The starting design is a 69-residue minibinder with four strands and two helices, and it has no reliably predicted resting place on its target, a Rieske domain-containing protein from Corynebacterium. All structures and binding outcomes here come from computation, not from experiment.

Target sequence: MTHLVLIAAVDELSPGTIRVFPREDTGLGAPLALVRDLNGEFHAVEDSCPHVGASFGRGVVHPDAVIECPLHHGLWCLRSGDAVRYPARTPAKIRRVEVREGGVWVSAGG

Starting design: GIRAIRADENFGMFYDEKKETLYFVEDGKVHPQKNQSKEILKYSLDNPKVDEKYLEYYIKILLEYLKQQ

The two are predicted to dock like this:
Amino acid sequence: MTHLVLIAAVDELSPGTIRVFPREDTGLGAPLALVRDLNGEFHAVEDSCPHVGASFGRGVVHPDAVIECPLHHGLWCLRSGDAVRYPARTPAKIRRVEVREGGVWVSAGG
Amino acid sequence: GIRAIRADENFGMFYDEKKETLYFVEDGKVHPQKNQSKEILKYSLDNPKVDEKYLEYYIKILLEYLKQQ
């Protein structure tokens, strides 16, 4: 079953920024990194780098919806979760995002 | 030349423009990678995050690796 949870207002994030939501704040069963990419589009990824579990929160947003983990600098695609650059190997856990009437909604249960 | 892209307590990353190769230095070992997105590479080169405190350490490891190639 897929439910959408309102996570943020669109104007809470500037392009190229990351906002982390702890598990208890989202109701999603996992911590979440909400990312606004360089083109202004929103993406959501479980906030645990697949390499060693670090938060993406202090990471870098790259072109083409790619996120860099701050600890070992692996890159993951925010659309598919695919690993893009070493040491990334295991896919990141992407969640579906919808933007409606100024709100950013993220799928629960994956 | 070789350009530093990342250097901190955990990780070093360098790009050799002539060989078009990224070098990742982690745990005293070097991992080369030749294939990367040109757009992401350009962004990485334009936005380096290098702590000079760690740079000499990673350069020594990289140079030793390159001697053996």
């Amino acid at each position: 079953m897929t439910h959408l949870v309102l996570i943020a207002a669109v104007d809470e994030l500037s392009p190229g920024t990351i906002r982390v939501f702890p598990r208890e704040d989202t109701g999603l069963g996992a911590p979440l990194a909400l990312v606004r990419d360089l083109n202004g589009e929103f993406h959501a990824v479980e906030d645990s780098c697949p390499h060693v579990g670090a938060s993406f929160g202090r990471g870098v947003v790259h072109p083409d919806a790619v996120i860099e983990c701050p600890l070992h600098h692996g890159l993951w695609c925010l659309r598919s979760g695919d690993a893009v650059r070493y040491p990334a190997r295991t896919p990141a856990k992407i969640r579906r995002v919808e933007v409606r009437e100024g709100g950013v909604w993220v799928s629960a249960g994956g | 030349g070789i350009r530093a892209i990342r250097a901190d307590e955990n990780f070093g990353m360098f790009y050799d423009e002539k060989k078009e190769t990224l070098y990742f230095v982690e745990d005293g070992k070097v991992h080369p990678q030749k294939n990367q997105s040109k757009e992401i590479l350009k962004y990485s080169l334009d936005n380096p995050k290098v702590d000079e405190k760690y740079l000499e350490y990673y350069i020594k490891i990289l140079l030793e690796y390159l001697k053996q190639q």

Each round makes substitutions in the binder and is compared with the running best, initially the starting design.

What happens in round 1, with Met13Asp in strand 2 and Tyr43Met in helix 1?

Prediction: The variant is expected to be a weaker binder. It trades a nonpolar side chain for a charge and removes an aromatic ring, and its placement stays uncertain.

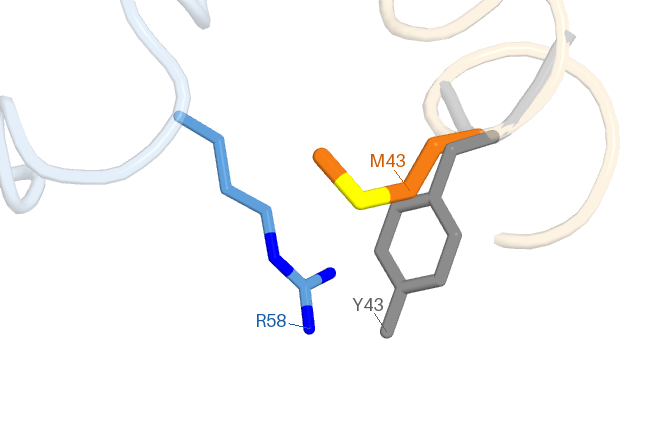
Tyr43Met near target Arg58, with the old side chain gray, the new one orange and target residues blue. Throughout, dashed lines are the polar contacts of just the one model drawn; some don't hold up in repeat predictions, and the text doesn't count them.

How does round 2 fare with Met13Phe, Gln33His in strand 4 and Glu39Leu in helix 1?

Prediction: A weaker binder is expected. The added rings and nonpolar surface bring no dependable docking, so no contact explains the result.

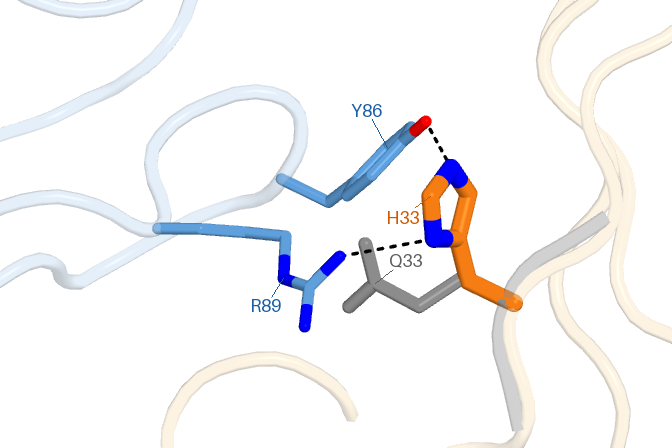
Gln33His with target Tyr86 and Arg89.

What does Ile40Tyr, in helix 1, do in round 3?

Prediction: It is expected to make a weaker binder. Tyrosine offers a broad ring and a hydroxyl, but the binder still finds no definite site.

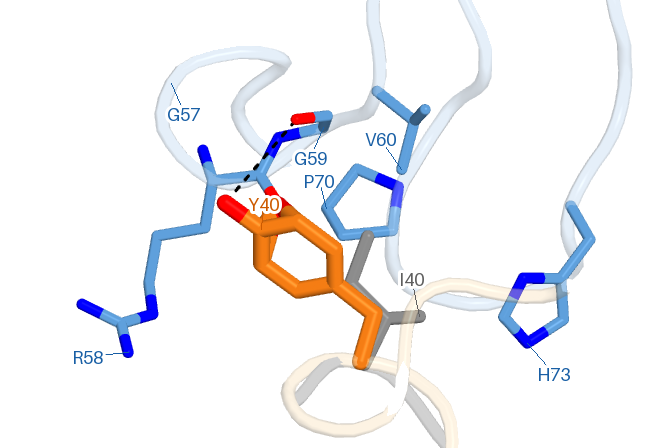
Ile40Tyr with target Gly57 to Val60, Pro70 and His73.

And Asp8Gln, in strand 1, in round 4?

Prediction: This too is expected to be a weaker binder. A short acid becomes a longer, neutral amide, with no trustworthy contacts either way.

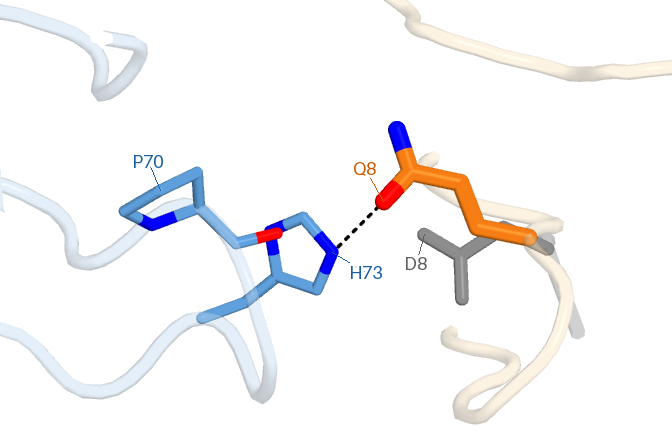
Asp8Gln with target Pro70 and His73.

What if round 5 combines Arg6Tyr in strand 1, Ile40Tyr and Leu62Phe in helix 2?

Prediction: The combination is expected to be a weaker binder. These aromatic side chains leave the docking unresolved.

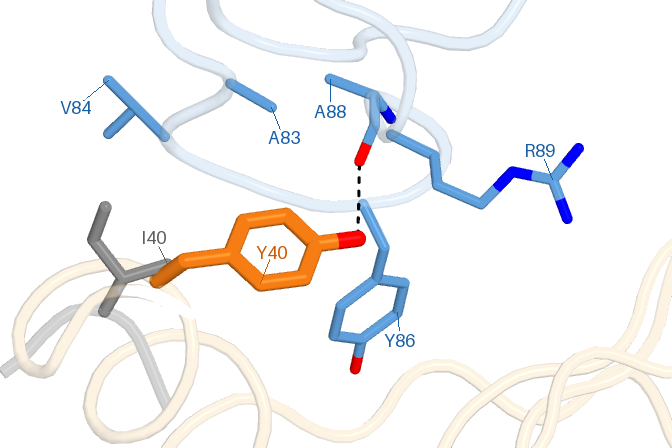
Ile40Tyr with target Ala83, Val84, Tyr86, Ala88 and Arg89.

What comes of Glu39Tyr in round 6?

Prediction: A weaker binder is the expected result. Exchanging this helix 1 charge for a ring establishes no clear interface.

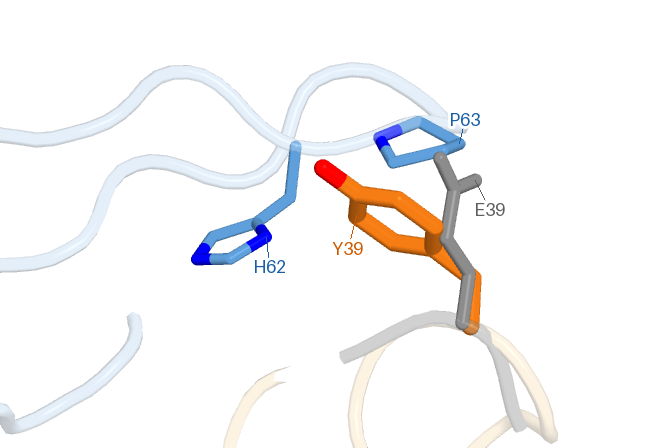
Glu39Tyr with target His62 and Pro63.

How does Ser44Trp, also in helix 1, perform in round 7?

Prediction: The design is expected to be a weaker binder. The side chain grows greatly, but without a settled placement its fit cannot be judged.

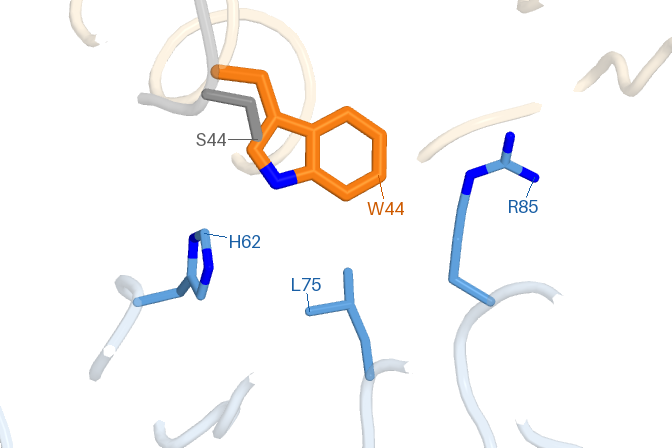
Ser44Trp with target His62, Leu75 and Arg85.

What about round 8, with Asn10Ser in a loop and Tyr43Trp?

Prediction: Together they are expected to give a weaker binder. One polar side chain shrinks and one aromatic grows, and the position on the target remains doubtful.

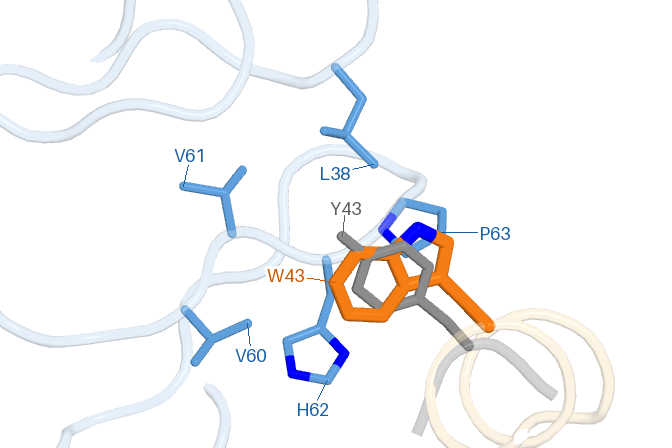
Tyr43Trp with target Leu38 and Val60 to Pro63.

Where do Phe24Gln, in strand 3, and Ser44Tyr lead in round 9?

Prediction: They are expected to yield a weaker binder. The sheet loses a ring and the helix gains one, again without reliable contacts.

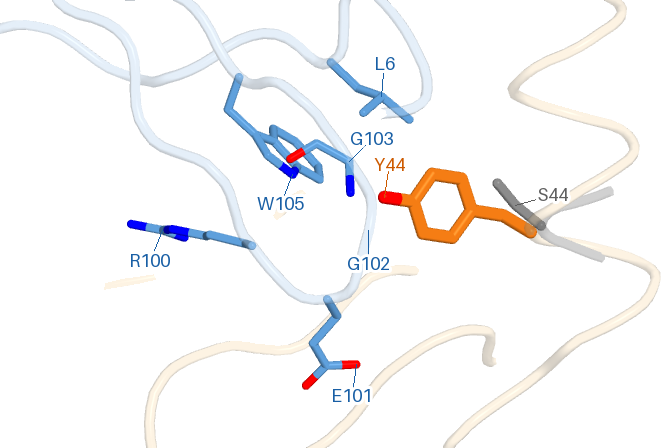
Ser44Tyr with target Leu6, Arg100 to Gly103 and Trp105.

What follows from Arg6Gln and Glu26Leu, in strand 3, in round 10?

Prediction: This variant is expected to be a weaker binder. Removing these opposite charges leaves the docking undefined, and the starting design remains the running best.

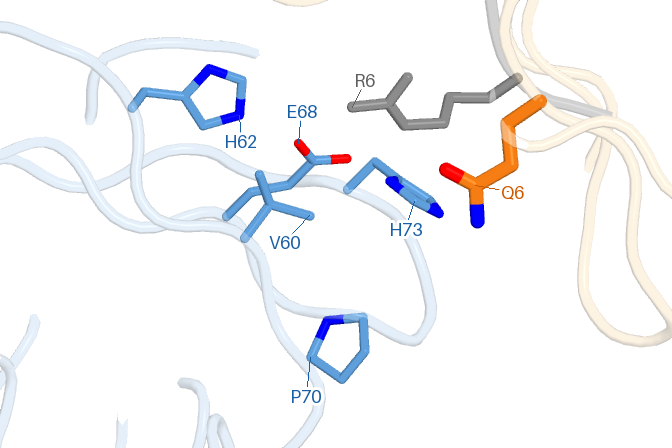
Arg6Gln with target Val60, His62, Glu68, Pro70 and His73.

What happens when round 11 joins Arg6Tyr and Ile40Tyr with Tyr58His in helix 2?

Prediction: The result is expected to be a stronger binder and becomes the running best. The binder now has a well-defined placement. Its Tyr6 lies against target His72 and His73, while its Tyr40 rests on target His62, Val66 and Leu75 and hydrogen-bonds to the target backbone at Pro63. Tyrosine plausibly suits these patches because its ring can cover both histidines and nonpolar side chains.

Binder His58 makes no lasting contact, yet the same tyrosines accompanied by Leu62Phe did not help in round 5. Helix 2 may matter indirectly, and no single substitution can take the credit.

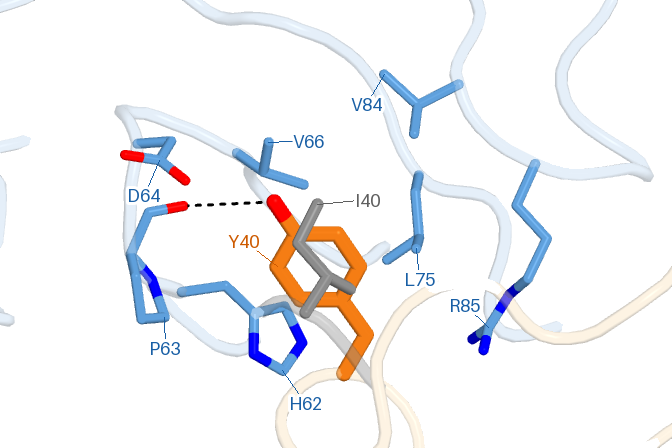
Ile40Tyr with target His62, Pro63, Asp64, Val66, Leu75, Val84 and Arg85.

How do Leu22Asn and Glu26Leu, both in strand 3, fare in round 12?

Prediction: The variant is expected to be a much weaker binder. In the running best, Leu22 leans on target Arg85, and Glu26 hydrogen-bonds to target His51 and Tyr86. Asparagine offers less nonpolar surface, and leucine's side chain cannot hydrogen-bond. Either change could explain why the defined placement disappears.

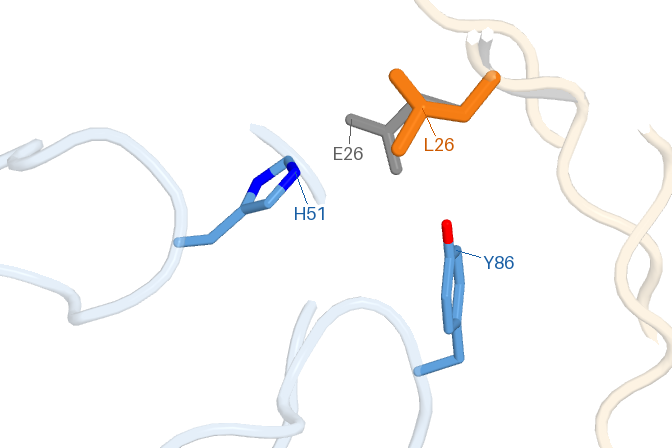
Glu26Leu with target His51 and Tyr86, the variant overlaid on the earlier design's pose.

What does Glu20Asp, in strand 3, do in round 13?

Prediction: It is expected to make a stronger binder and is carried forward. Neither acid touches the target consistently. Elsewhere, binder Gln36 gains a hydrogen bond to the target backbone at Val84, while binder Tyr40 loses its bond to target Pro63. This exchange does not clearly explain the gain.

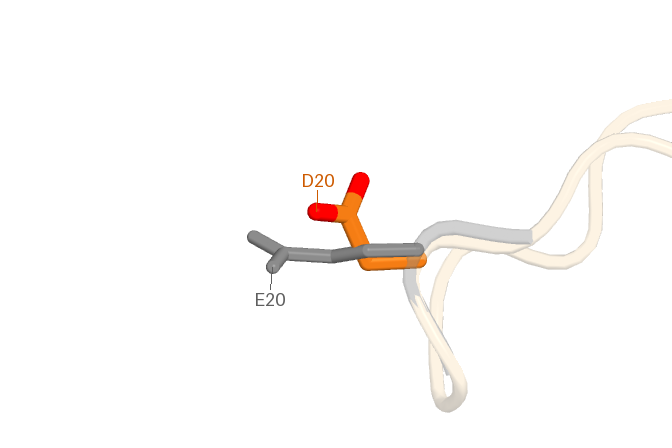
Glu20Asp, with no target residue close enough to draw.

What about Leu63Glu and Gln68Lys, both in helix 2, in round 14?

Prediction: A much stronger binder is expected, and it becomes the running best. Neither position has a persistent target contact before or after. Binder Tyr43 and Ser44 now nestle against target His73, while the hydrogen bonds from binder Gln36 to target Val84 and from binder Ser44 to target Glu68 are lost. The new charges might favor the binder's fold or shift its seating, but the contacts alone do not account for so large a gain.

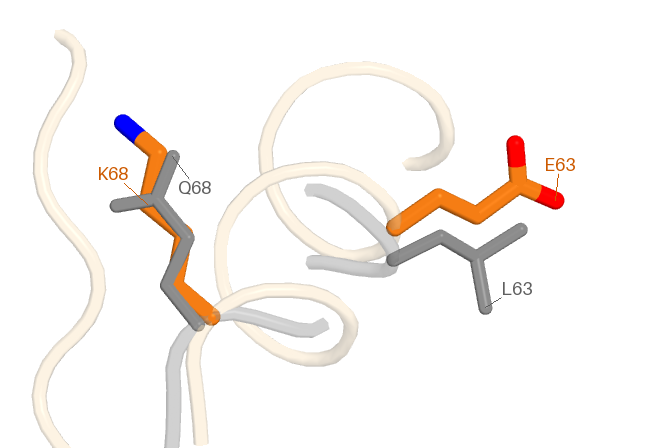
Leu63Glu and Gln68Lys, with no target residue close enough to draw.

How does round 15 turn out with Leu22Met, Glu39Ala and Tyr43Phe?

Prediction: This design is expected to be a weaker binder. Binder Met22 only grazes target Arg85, which leucine lay against. Binder Ala39 keeps the contact with target Pro63. Binder Phe43 retains tyrosine's contacts with target Val60, Glu68 and His73 and adds Pro70.

Neighbors shift too. Binder Phe11 moves from target His51 to Tyr86, binder Phe24 reaches target Arg85, and binder Gln33 trades its contact with target Tyr86 for a hydrogen bond to the Val84 backbone. The looser fit at position 22 or the missing hydroxyl at 43 may contribute, but neither is tested alone.

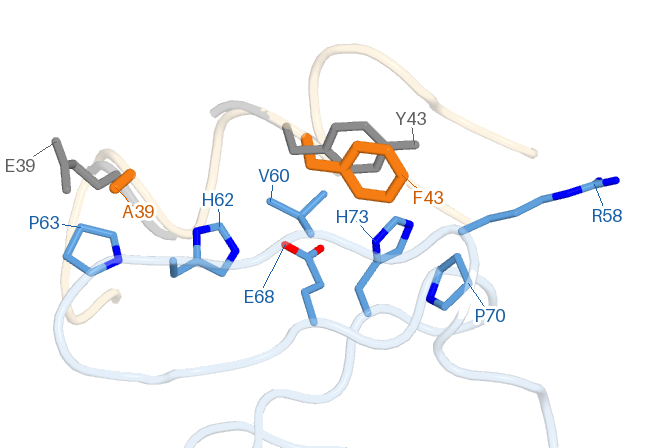
Tyr43Phe and Glu39Ala with target Arg58, Val60, His62, Pro63, Glu68, Pro70 and His73.

What results in round 16 from Ala4Ser in strand 1, Tyr40Asp and Ile61Val in helix 2?

Prediction: A much weaker binder is expected. Binder Ala4 and Ile61 have no regular target contacts in the running best, whereas Tyr40 covers target His62, Val66 and Leu75. A short, charged aspartate is a poor match for that largely nonpolar patch. That is the likeliest reason the docking becomes uncertain, though the other substitutions could disturb the fold.

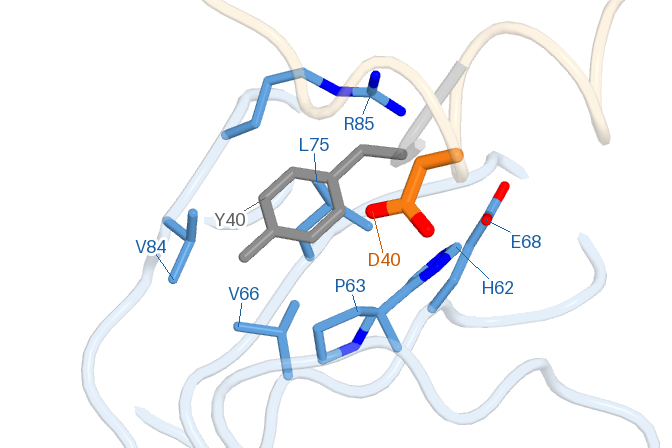
Tyr40Asp with target His62, Pro63, Val66, Glu68, Leu75, Val84 and Arg85, the variant overlaid on the earlier design's pose.

What does Glu26Ala do in round 17?

Prediction: It is expected to make a much weaker binder. Alanine cannot supply glutamate's hydrogen bonds to target His51 and Tyr86, and the binder loses its defined placement. This lone substitution suggests that the carboxylate is an anchor, consistent with round 12.

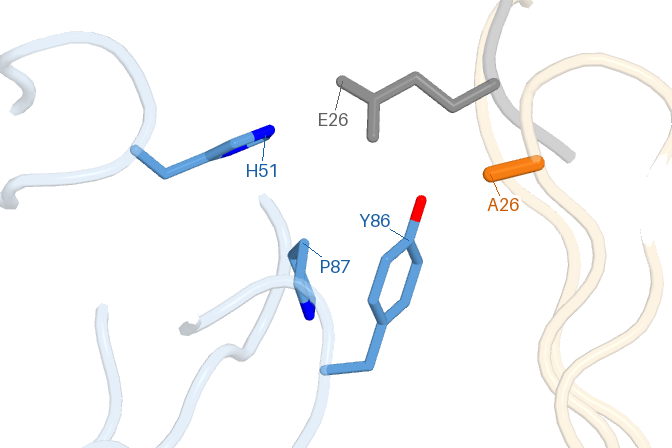
Glu26Ala with target His51, Tyr86 and Pro87.

And Phe24Ile in round 18?

Prediction: The variant is expected to be a much weaker binder. Binder Phe24 lies against target Tyr86 and Pro87, and with isoleucine no dependable placement remains. Both side chains are nonpolar, so the flat ring's shape and reach probably matter.

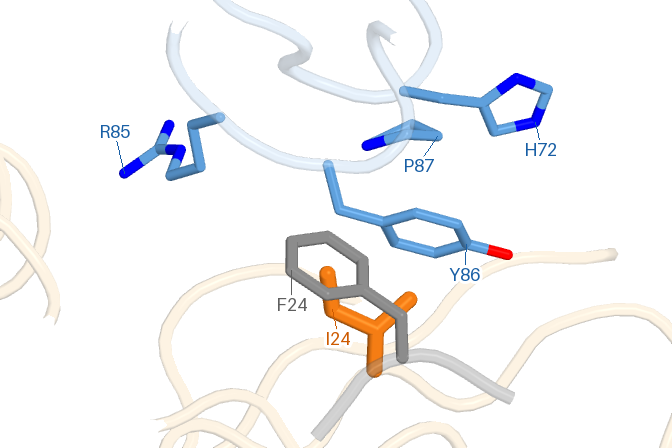
Phe24Ile with target His72, Arg85, Tyr86 and Pro87.

The best design overall comes from round 14 and carries Arg6Tyr, Glu20Asp, Ile40Tyr, Tyr58His, Leu63Glu and Gln68Lys. It is expected to be a much stronger binder than the start, and its interface is predicted with confidence.

Final design: GIRAIYADENFGMFYDEKKDTLYFVEDGKVHPQKNQSKEYLKYSLDNPKVDEKYLEYHIKILEEYLKKQ

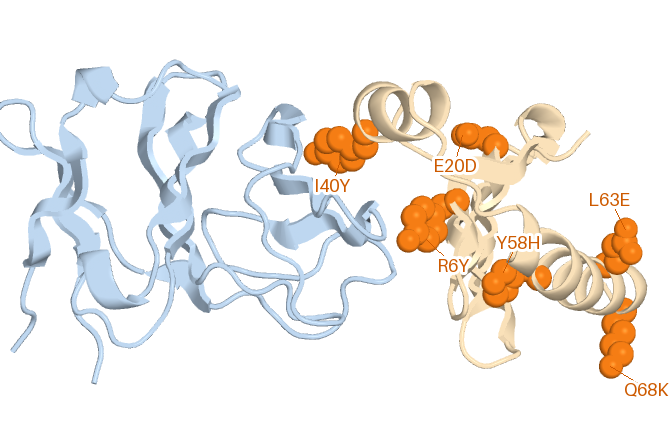
The final complex, with the target pale blue, the binder pale orange and side chains that differ from the start as orange spheres.

What does this target want from a binder?

The predictions favor aromatic side chains laid over its histidine-rich surface, supported by well-placed hydrogen bonds. The clearest preferences are in binder strand 3: a glutamate at 26 to bond with target His51 and Tyr86, and an aromatic ring at 24 against target Tyr86 and Pro87. In helix 1, the favored design has Tyr40 over target His62, Val66 and Leu75, and Tyr43 over target Val60, Glu68 and His73. Binder Tyr6 covers target Leu71 and His72, and binder Leu22 meets target Arg85. Those four positions are less well isolated by the rounds.

Around this core, binder Phe11 touches target His51, His72 and Pro87, binder Met13 and Ser44 touch target His73, binder Gln33 touches target Tyr86, and binder Glu39 touches target Pro63. Binder Asp8, His31 and Gln36 hydrogen-bond to target His72, Tyr86 and Arg85, respectively.

The predictions disfavor a nonpolar residue at binder position 26, isoleucine in place of the ring at 24 and, less certainly, a short acid at 40. Added bulk alone does not secure a site in these models, while substitutions away from the interface, such as the charged pair in helix 2, can greatly improve predicted binding.